# Mutating a nanobody against a PilZ domain

The nanobody covered a surface built mainly from β-strands on a PilZ domain-containing protein from Novosphingobium. Exposed tryptophan, isoleucine and alanine side chains formed a nonpolar patch there, bordered by acidic residues and arginines.

Target sequence: MTTKSPQDIYELAAQEDRSAIRQRISIPAGFRASGTKGFQTAVRDLSLSGFSATAISRIPPRTMCWLTLPEMEALPARVIWWEDGLVGCAFEQLLNPTVLETVLARWRSQGSAPGN

Starting nanobody sequence: QVQLQESGGGLVQAGGSLRLSCAASGITSGILNVAWYRQTPGKQRERIAIIHIFGRIKYVDSVKGRFTISRDDAKNTMYLQMNSLIPEDTAVYYCNLLQLEDSDFGEFWGRGTQVTVSS

Computed backbone of the complex, before any changes:
């Protein structure tokens, strides 16, 4: 029995209606979890409150970490989740809105779709 | 203090649908995760759907394609749309919220709502 699931259509619509920052981004960044050497990665989501980045190895929730965006000092954060090769983190303090806009403007112009 | 209240549970025939709602009050800072769990007697509570920060959604395999989690931030309410229900979905359903607090996370649970799927 094959029926087109309303759940599939609803899920796609919900994902597209979520968050003001729905464009796919790839910002080169340094990421370091507490007690580790750190590595270069790509930020996939970025907002005032946090970020997600590619991380092949699992990083436990609540781990202290630091994100270094291009030409910026390291930003302290906490790991919230790791799933499917992606780590999601919350900044210890909200990012400065002007800093966020500057970063997004630089890397959004290199992306395929505008934000908002 | 954050308080969560589920609604929308009840008795439904197999193949039917229900929509669960979870109204949140007392939100004072950023919401990190919202999730639905379920529990049958004698078993551990199981996370079945979650919206991570940035809107990434995950489901356990047993509900994939049938259940949809969503949220309405303007109403501080999250939802679980449950379609094609089967008797194995019978359980108490709980909403769960993780909120950023000072230097740690605050985790909050609703009281639960019973869903019973009859054959």
């Amino acid at each position: 029995m094959t029926t087109k699931s309303p759940q599939d259509i609803y899920e796609l619509a919900a994902q597209e209606d979520r968050s003001a920052i729905r464009q796919r981004i790839s910002i080169p960044a340094g990421f370091r979890a507490s007690g580790t050497k750190g590595f270069q990665t790509a930020v996939r989501d970025l907002s005032l409150s946090g970020f997600s980045a590619t991380a092949i190895s699992r990083i436990p929730p609540r781990t202290m970490c630091w994100l270094t965006l291009p030409e910026m000092e390291a930003l302290p954060a906490r790991v919230i989740w790791w799933e499917d090769g992606l780590v999601g983190c919350a900044f210890e303090q909200l990012l400065n809105p002007t800093v966020l806009e500057t970063v997004l403007a630089r890397w959004r112009s290199q992306g395929s779709a505008p934000g908002n | 203090q954050v308080q969560l209240q589920e609604s929308g549970g009840g008795l439904v025939q197999a193949g039917g649908s229900l929509r669960l709602s979870c109204a949140a009050s007392g939100i004072t800072s950023g919401i990190l995760n919202v999730a639905w769990y379920r529990q049958t007697p004698g078993k551990q509570r199981e996370r079945i759907a979650i919206i991570h920060i940035f809107g990434r959604i995950k489901y356990v395999d047993s509900v994939k394609g049938r259940f949809t989690i969503s949220r309405d931030d303007a109403k501080n309410t999250m939802y679980l749309q449950m379609n094609s229900l089967i008797p194995e979905d019978t359980a108490v359903y709980y909403c769960n919220l993780l909120q950023l607090e000072d230097s740690d996370f605050g985790e909050f649970w609703g009281r639960g709502t019973q869903v019973t799927v009859s054959s």

All structures were generated by a model, and effects on binding were predicted from them rather than measured. Numbering runs sequentially along each chain and follows no antibody scheme.

At the start, the binder's CDR1 set L32 against target I80 and A90. In CDR2, H52, F54, R56 and K58 spanned a region that included target D45, W81 and E83, while D104 and F105 of CDR3 met target R62 and R78. Each round mutated the incumbent, the best design so far, and was judged against it.

## Round 1: L32S+L98F

Binder L32 rested on target I80 and A90, and L98 in CDR3 grazed I80. The modelled interface was about as good after the mutations, so the incumbent stayed. In a shifted pose, S32 had no stable partner, while F98 met target P61, R62 and I80. Gains and losses may have cancelled.

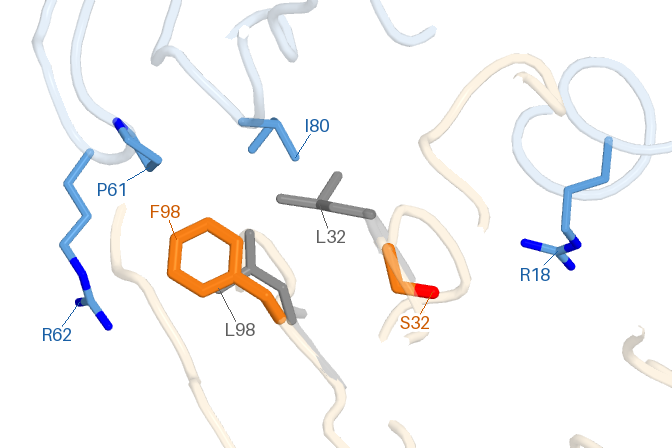
L32S+L98F with the old binder laid onto the new pose, showing old side chains in gray, new ones in orange and target R18, P61, R62 and I80 in blue. Only one of the repeated predictions is pictured each time, with dashes for its possible hydrogen bonds; the text follows the consensus of the predictions, so the two can differ.

## Round 2: S103A

S103 in CDR3 had only brushed target R78. Its mutation was expected neither to help nor to hurt, and was not kept. The pose moved, but alanine made the same faint contact, suggesting that the hydroxyl contributed little.

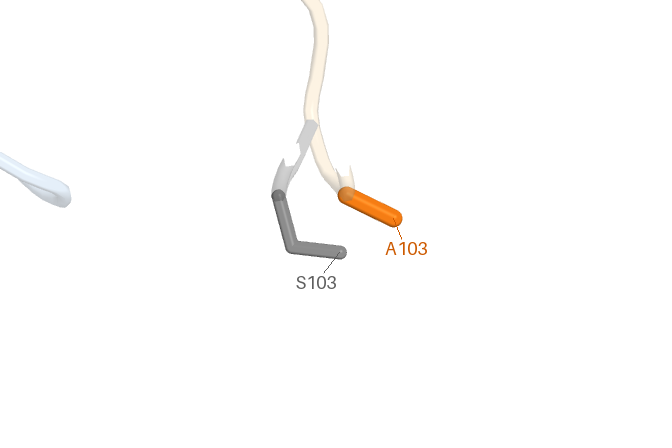
S103A, with the old binder laid onto the new pose and no target residue near enough to draw.

## Round 3: L32D+L98N

The two binder leucines near target I80 became polar residues. By the model, this variant was less likely to bind, and it was dropped. No reliable pose emerged, but burying a charge and an amide beside a nonpolar patch would plausibly be costly.

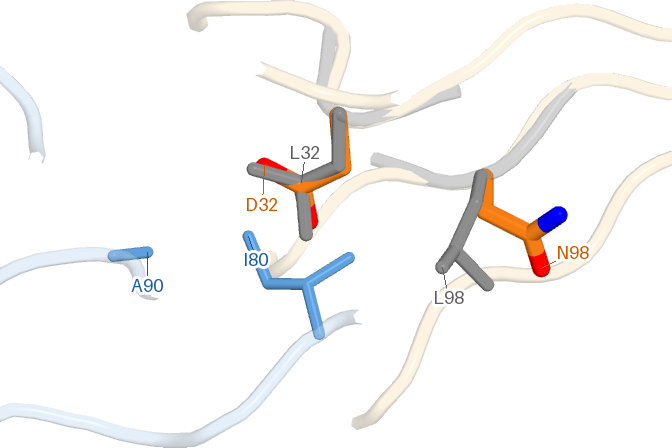
L32D+L98N laid onto the earlier design's pose, beside target I80 and A90.

## Round 4: H52F+S103A

Binder H52 lay against target W81 and E83 and hydrogen-bonded to the latter, while S103 skimmed target R78. The prediction hardly changed, and the incumbent remained. F52 kept the packing without the hydrogen bond, and the A103 backbone bonded to R78 in a shifted pose. Histidine's hydrogen bond therefore seemed replaceable.

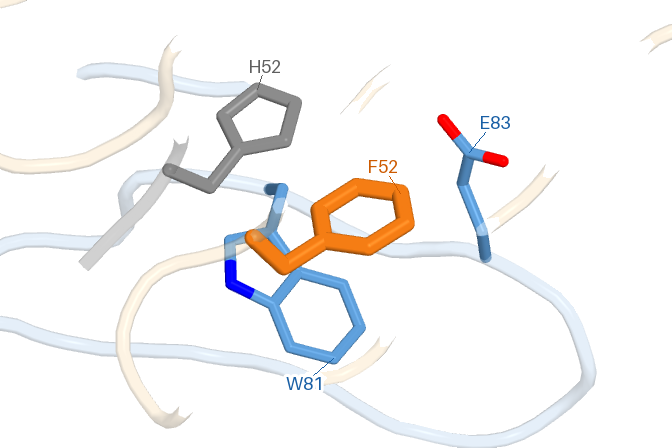
H52F beside target W81 and E83.

## Round 5: H52R

The same binder histidine, next to target W81 and E83, became arginine. The modelled interface improved, making this the incumbent.

R52 still leaned on W81 and formed a salt bridge with E83, which binder R47 gave up. As the pose adjusted, the backbone of binder I53 gained a hydrogen bond to W81. Arginine probably suited the site because it can lie along an aromatic ring while presenting a positive charge to a neighbouring carboxylate.

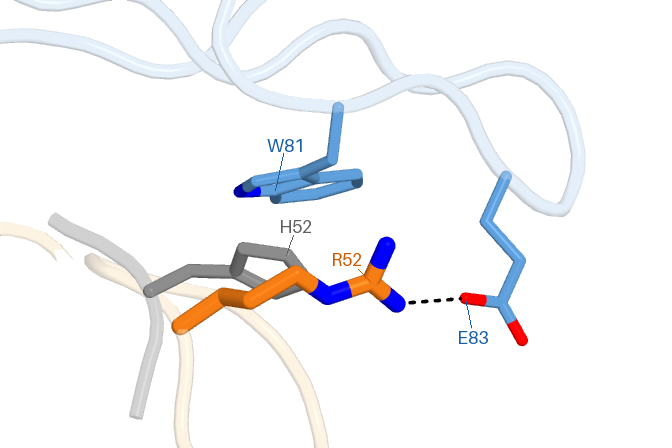
H52R beside target W81 and E83.

## Round 6: F54W+G55A

Binder F54 nestled against target D45, L46, G50 and F51, and G55 lay at the edge of target W81. Enlarging both was expected to hurt, and the pair was discarded. The model could not place the variant with confidence. Tryptophan may have crowded the site, or alanine may have restricted the loop's backbone.

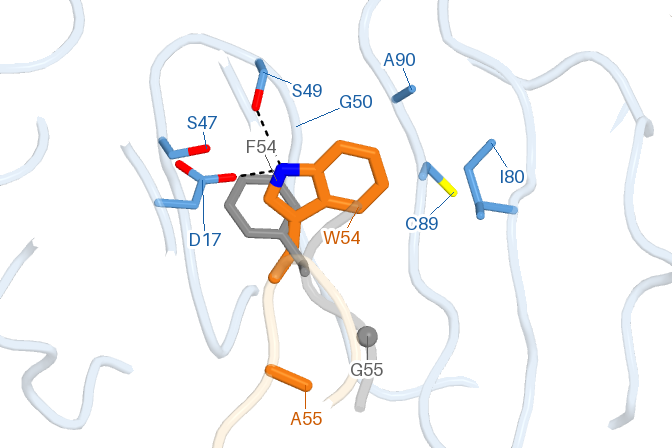
F54W+G55A among target residues including S47, S49, G50 and I80.

## Round 7: R52Y+E101L

Binder R52 joined target W81 and E83, whereas E101 in CDR3 scarcely reached target E92. The modelled interface deteriorated, leaving the incumbent in place. Losing the salt bridge to E83 was a likely cause, although the pose was uncertain and E101L may have contributed.

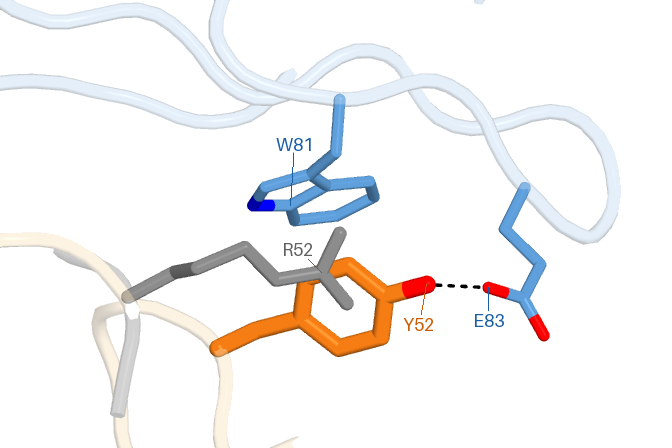
R52Y beside target W81 and E83.

## Round 8: I31L+R52K+I53W+L100F

Binder I31 contacted target Y10, R52 engaged W81 and E83, and I53 sat on I80. Binder L100 lightly touched target S49, A90, F91 and L94. The model judged the combination less likely to bind, and it was set aside. Without a dependable pose, no single cause could be assigned. Lysine preserved charge but not arginine's shape, and the larger aromatic residues may have lacked room.

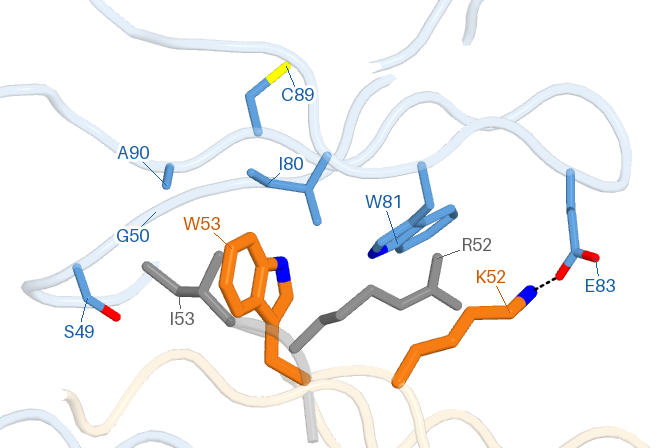
R52K+I53W among target residues including I80, W81, E83 and C89.

## Round 9: T28S+I53V

T28 in CDR1 grazed target P6, while binder I53 rested on target I80 and bonded through its backbone to W81. Although each lost only a methyl group, the modelled interface deteriorated sharply, and neither mutation was kept. No trustworthy pose was available to explain so large an effect.

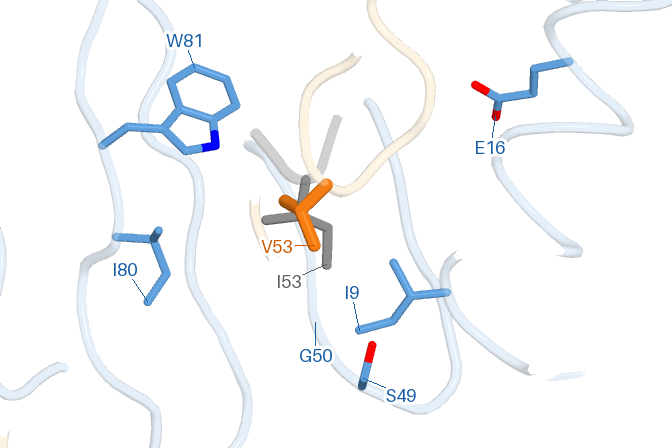
I53V with target residues including S49, G50, I80 and W81.

## Round 10: T28A

Binder T28, marginally in contact with target P6, was now mutated alone. By the model, binding was about equally likely, so the incumbent stood. A28 had no persistent contact in the shifted pose. This tolerance pointed toward I53V as the trouble in round 9, without proving it.

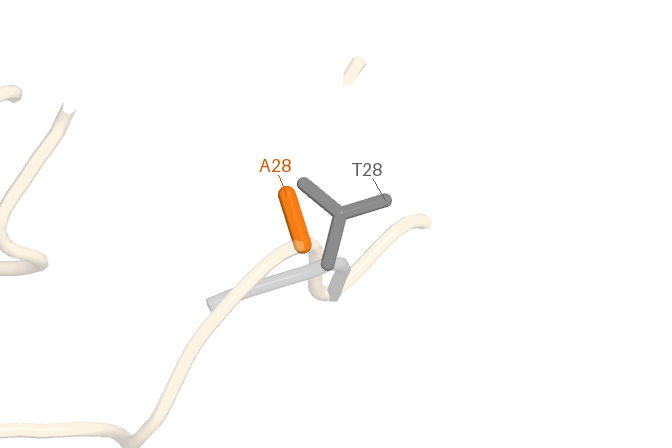
T28A, with the old binder laid onto the new pose and no target residue within drawing range.

## Round 11: I57K+F105Q

I57 in CDR2 had no regular partner, but binder F105 covered target R78, I80 and A90. The pair was expected to hurt and was rejected. The pose was unresolved. Glutamine may have been a poor cover for the nonpolar patch, though an effect of the added lysine could not be excluded.

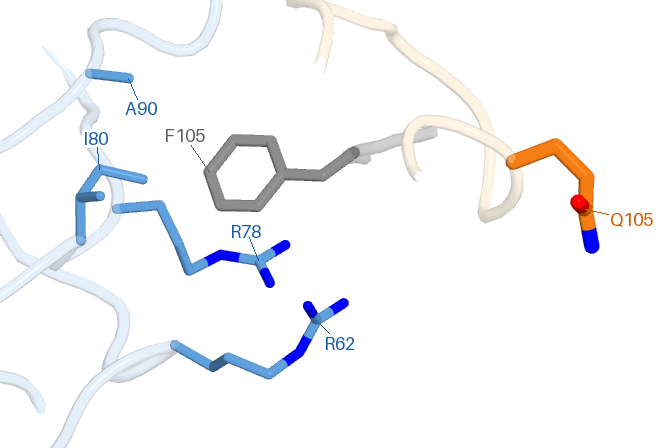
F105Q laid onto the earlier design's pose, with target R62, R78, I80 and A90.

## Round 12: I53Q+G55H

Binder I53 contacted target I80 with its side chain and W81 with its backbone, and G55 just reached W81. The modelled interface improved greatly, and both mutations entered the incumbent.

Q53 hydrogen-bonded to target W81 and the backbone of C89, while H55 only brushed target D17. The pose shifted, and binder R56 gained a salt bridge to target D45. Glutamine probably satisfied polar groups that isoleucine's side chain could not, although its contribution was not separated from that of G55H.

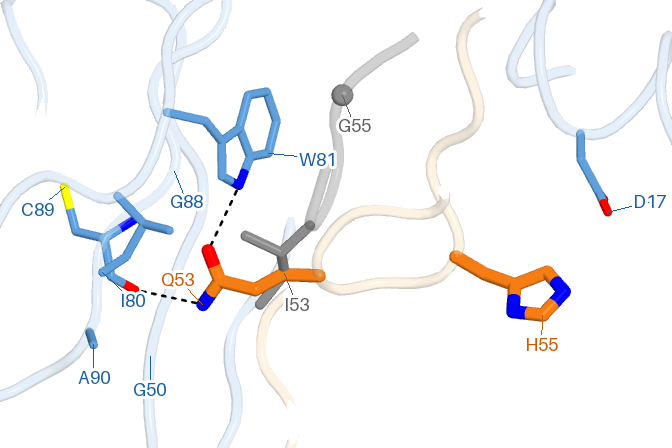
I53Q+G55H with target residues including D17, I80, W81 and C89.

## Round 13: S29G+R56Y

S29 in CDR1 made no lasting contact. Binder R56 paired with target D45 and lay against W81 and L86. The variant was more likely to bind, by the model, and became the incumbent.

Y56 hydrogen-bonded to target R24 and D45 and packed against both, as well as W81 and L86. A neutral ring with a hydroxyl may have suited this mixed surface better than a positive charge near R24. G29 found no partner, but could have altered the loop's flexibility.

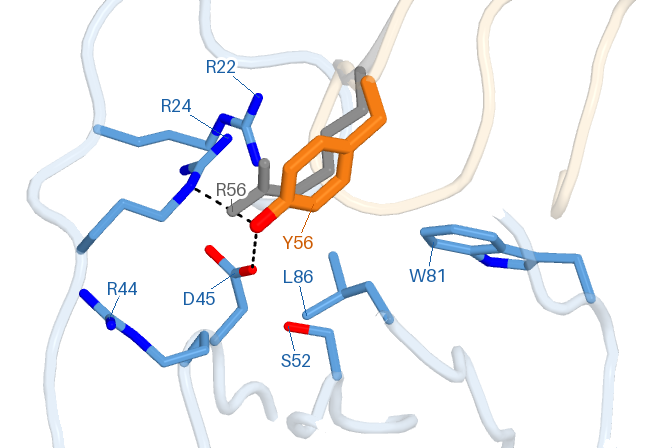
R56Y, with the old binder laid onto the new pose, among target residues including R24, D45, W81 and L86.

## Round 14: Q53S

Binder Q53 touched target I80 and hydrogen-bonded to W81 and the C89 backbone. Shortening it was expected to hurt, so glutamine stayed. S53 still bonded to W81 but lost C89 and I80, and in the altered pose binder Y56 lost its hydrogen bond to target D45. Polarity alone seemed insufficient. A need for reach would also fit the earlier result with valine.

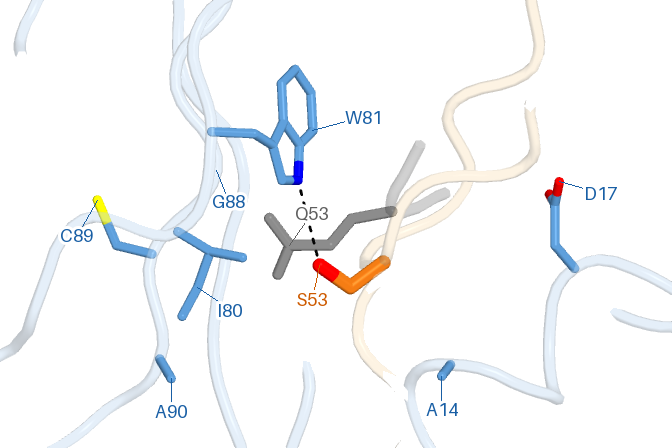
Q53S with target residues including I80, W81, G88 and C89.

## Round 15: H55Q+Y56V+K58R+D104L

The binder's H55 backbone bonded to target R22, and Y56 engaged R24, D45, W81 and L86. Binder K58 formed salt bridges with target E83 and D84, as did binder D104 with target R62 and R78. With these mutations the modelled interface deteriorated, and the incumbent held.

R58 preserved lysine's bridges, but V56 retained only W81, Q55 merely skimmed target R18, and L104 had no stable contact. The losses at positions 56 and 104 offered the likeliest explanation.

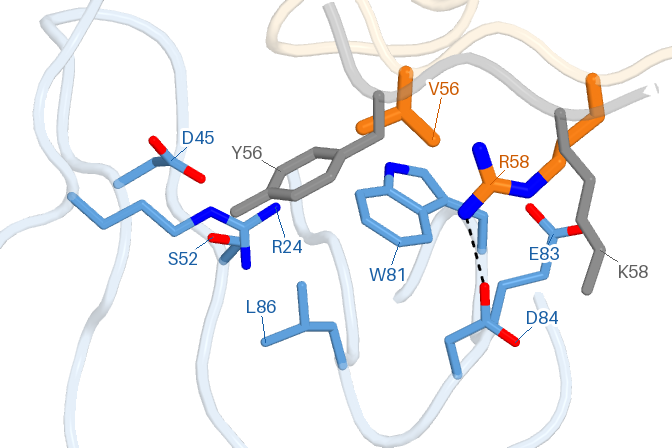
Y56V+K58R with target residues including R24, D45, W81, E83 and D84.

## Round 16: G30I+K58R+L100M+F105L

G30 in CDR1 lacked a steady partner, binder K58 paired with target E83 and D84, and L100 grazed target S49 and A90. Binder F105 lay on target R62 and I80, with a backbone hydrogen bond to R62. Together the mutations were expected to help, and all were carried forward.

In a shifted pose, I30 reached target Y10, A14 and S49, while M100 and binder L32 settled on target A90. R58 kept the salt bridges, and L105 kept the packing without the hydrogen bond. Added nonpolar contact probably outweighed the losses, which included binder R47's bridge to E83, but no mutation could be credited alone.

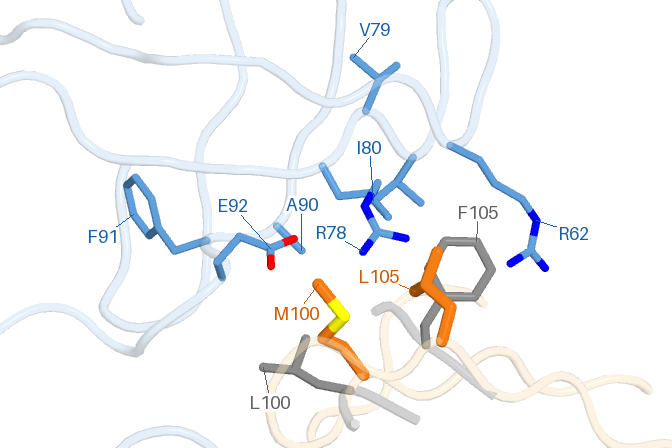
L100M+F105L with target residues including R62, I80 and A90.

## Round 17: F54L+S103L

Binder F54 fitted against target D45, L46, S47, G50, F51 and S52, and the S103 backbone bonded to target R78. By the model, the variant was far less likely to bind, and it was discarded. It yielded no reliable pose. Leucine probably could not fill the ring's broad site, although bulk at position 103, which had tolerated alanine, may also have mattered.

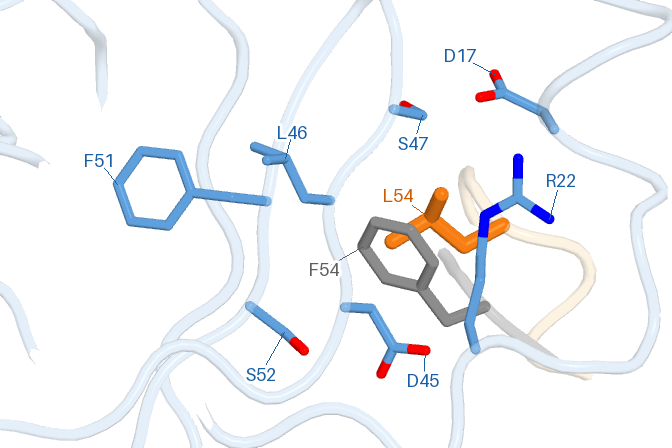
F54L with target residues including D45, L46, S47, F51 and S52.

## The resulting design

The best design was the incumbent from round 16, carrying S29G+G30I+H52R+I53Q+G55H+R56Y+K58R+L100M+F105L. The model placed it confidently and judged it far more likely to bind than the starting nanobody.

Final sequence: QVQLQESGGGLVQAGGSLRLSCAASGITGIILNVAWYRQTPGKQRERIAIIRQFHYIRYVDSVKGRFTISRDDAKNTMYLQMNSLIPEDTAVYYCNLLQMEDSDLGEFWGRGTQVTVSS

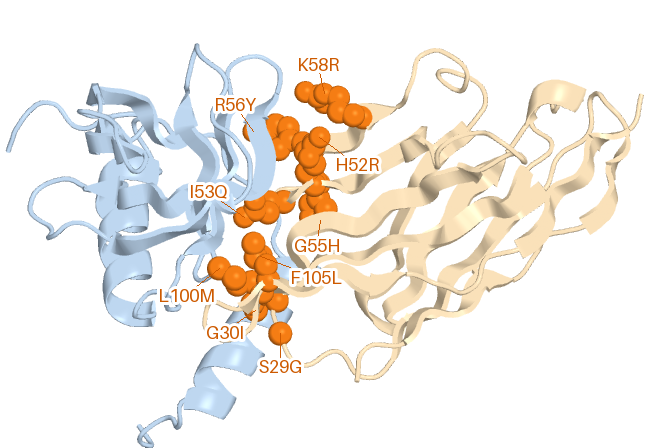
The whole final complex, with the target pale blue, the binder pale orange and side chains that differ from the start as orange spheres.

## What this target wants from a binder

The predictions favored an interface carried by CDR2. Single mutations supported arginine at binder position 52, spanning target W81 and E83, and glutamine at 53, long enough to hydrogen-bond to the target's C89 backbone. Evidence from combined mutations favored phenylalanine at 54 and tyrosine at 56, both near target D45. At 58, either lysine or arginine paired with target E83 and D84.

Around this core, the predictions favored nonpolar side chains at binder positions 30, 32, 100 and 105, covering target Y10, A14, I80 and A90. They disfavored shortening residue 53 and, less certainly because other mutations came along, resizing F54, replacing R52, trimming Y56, or putting aspartate at 32 or glutamine at 105 against the nonpolar patch.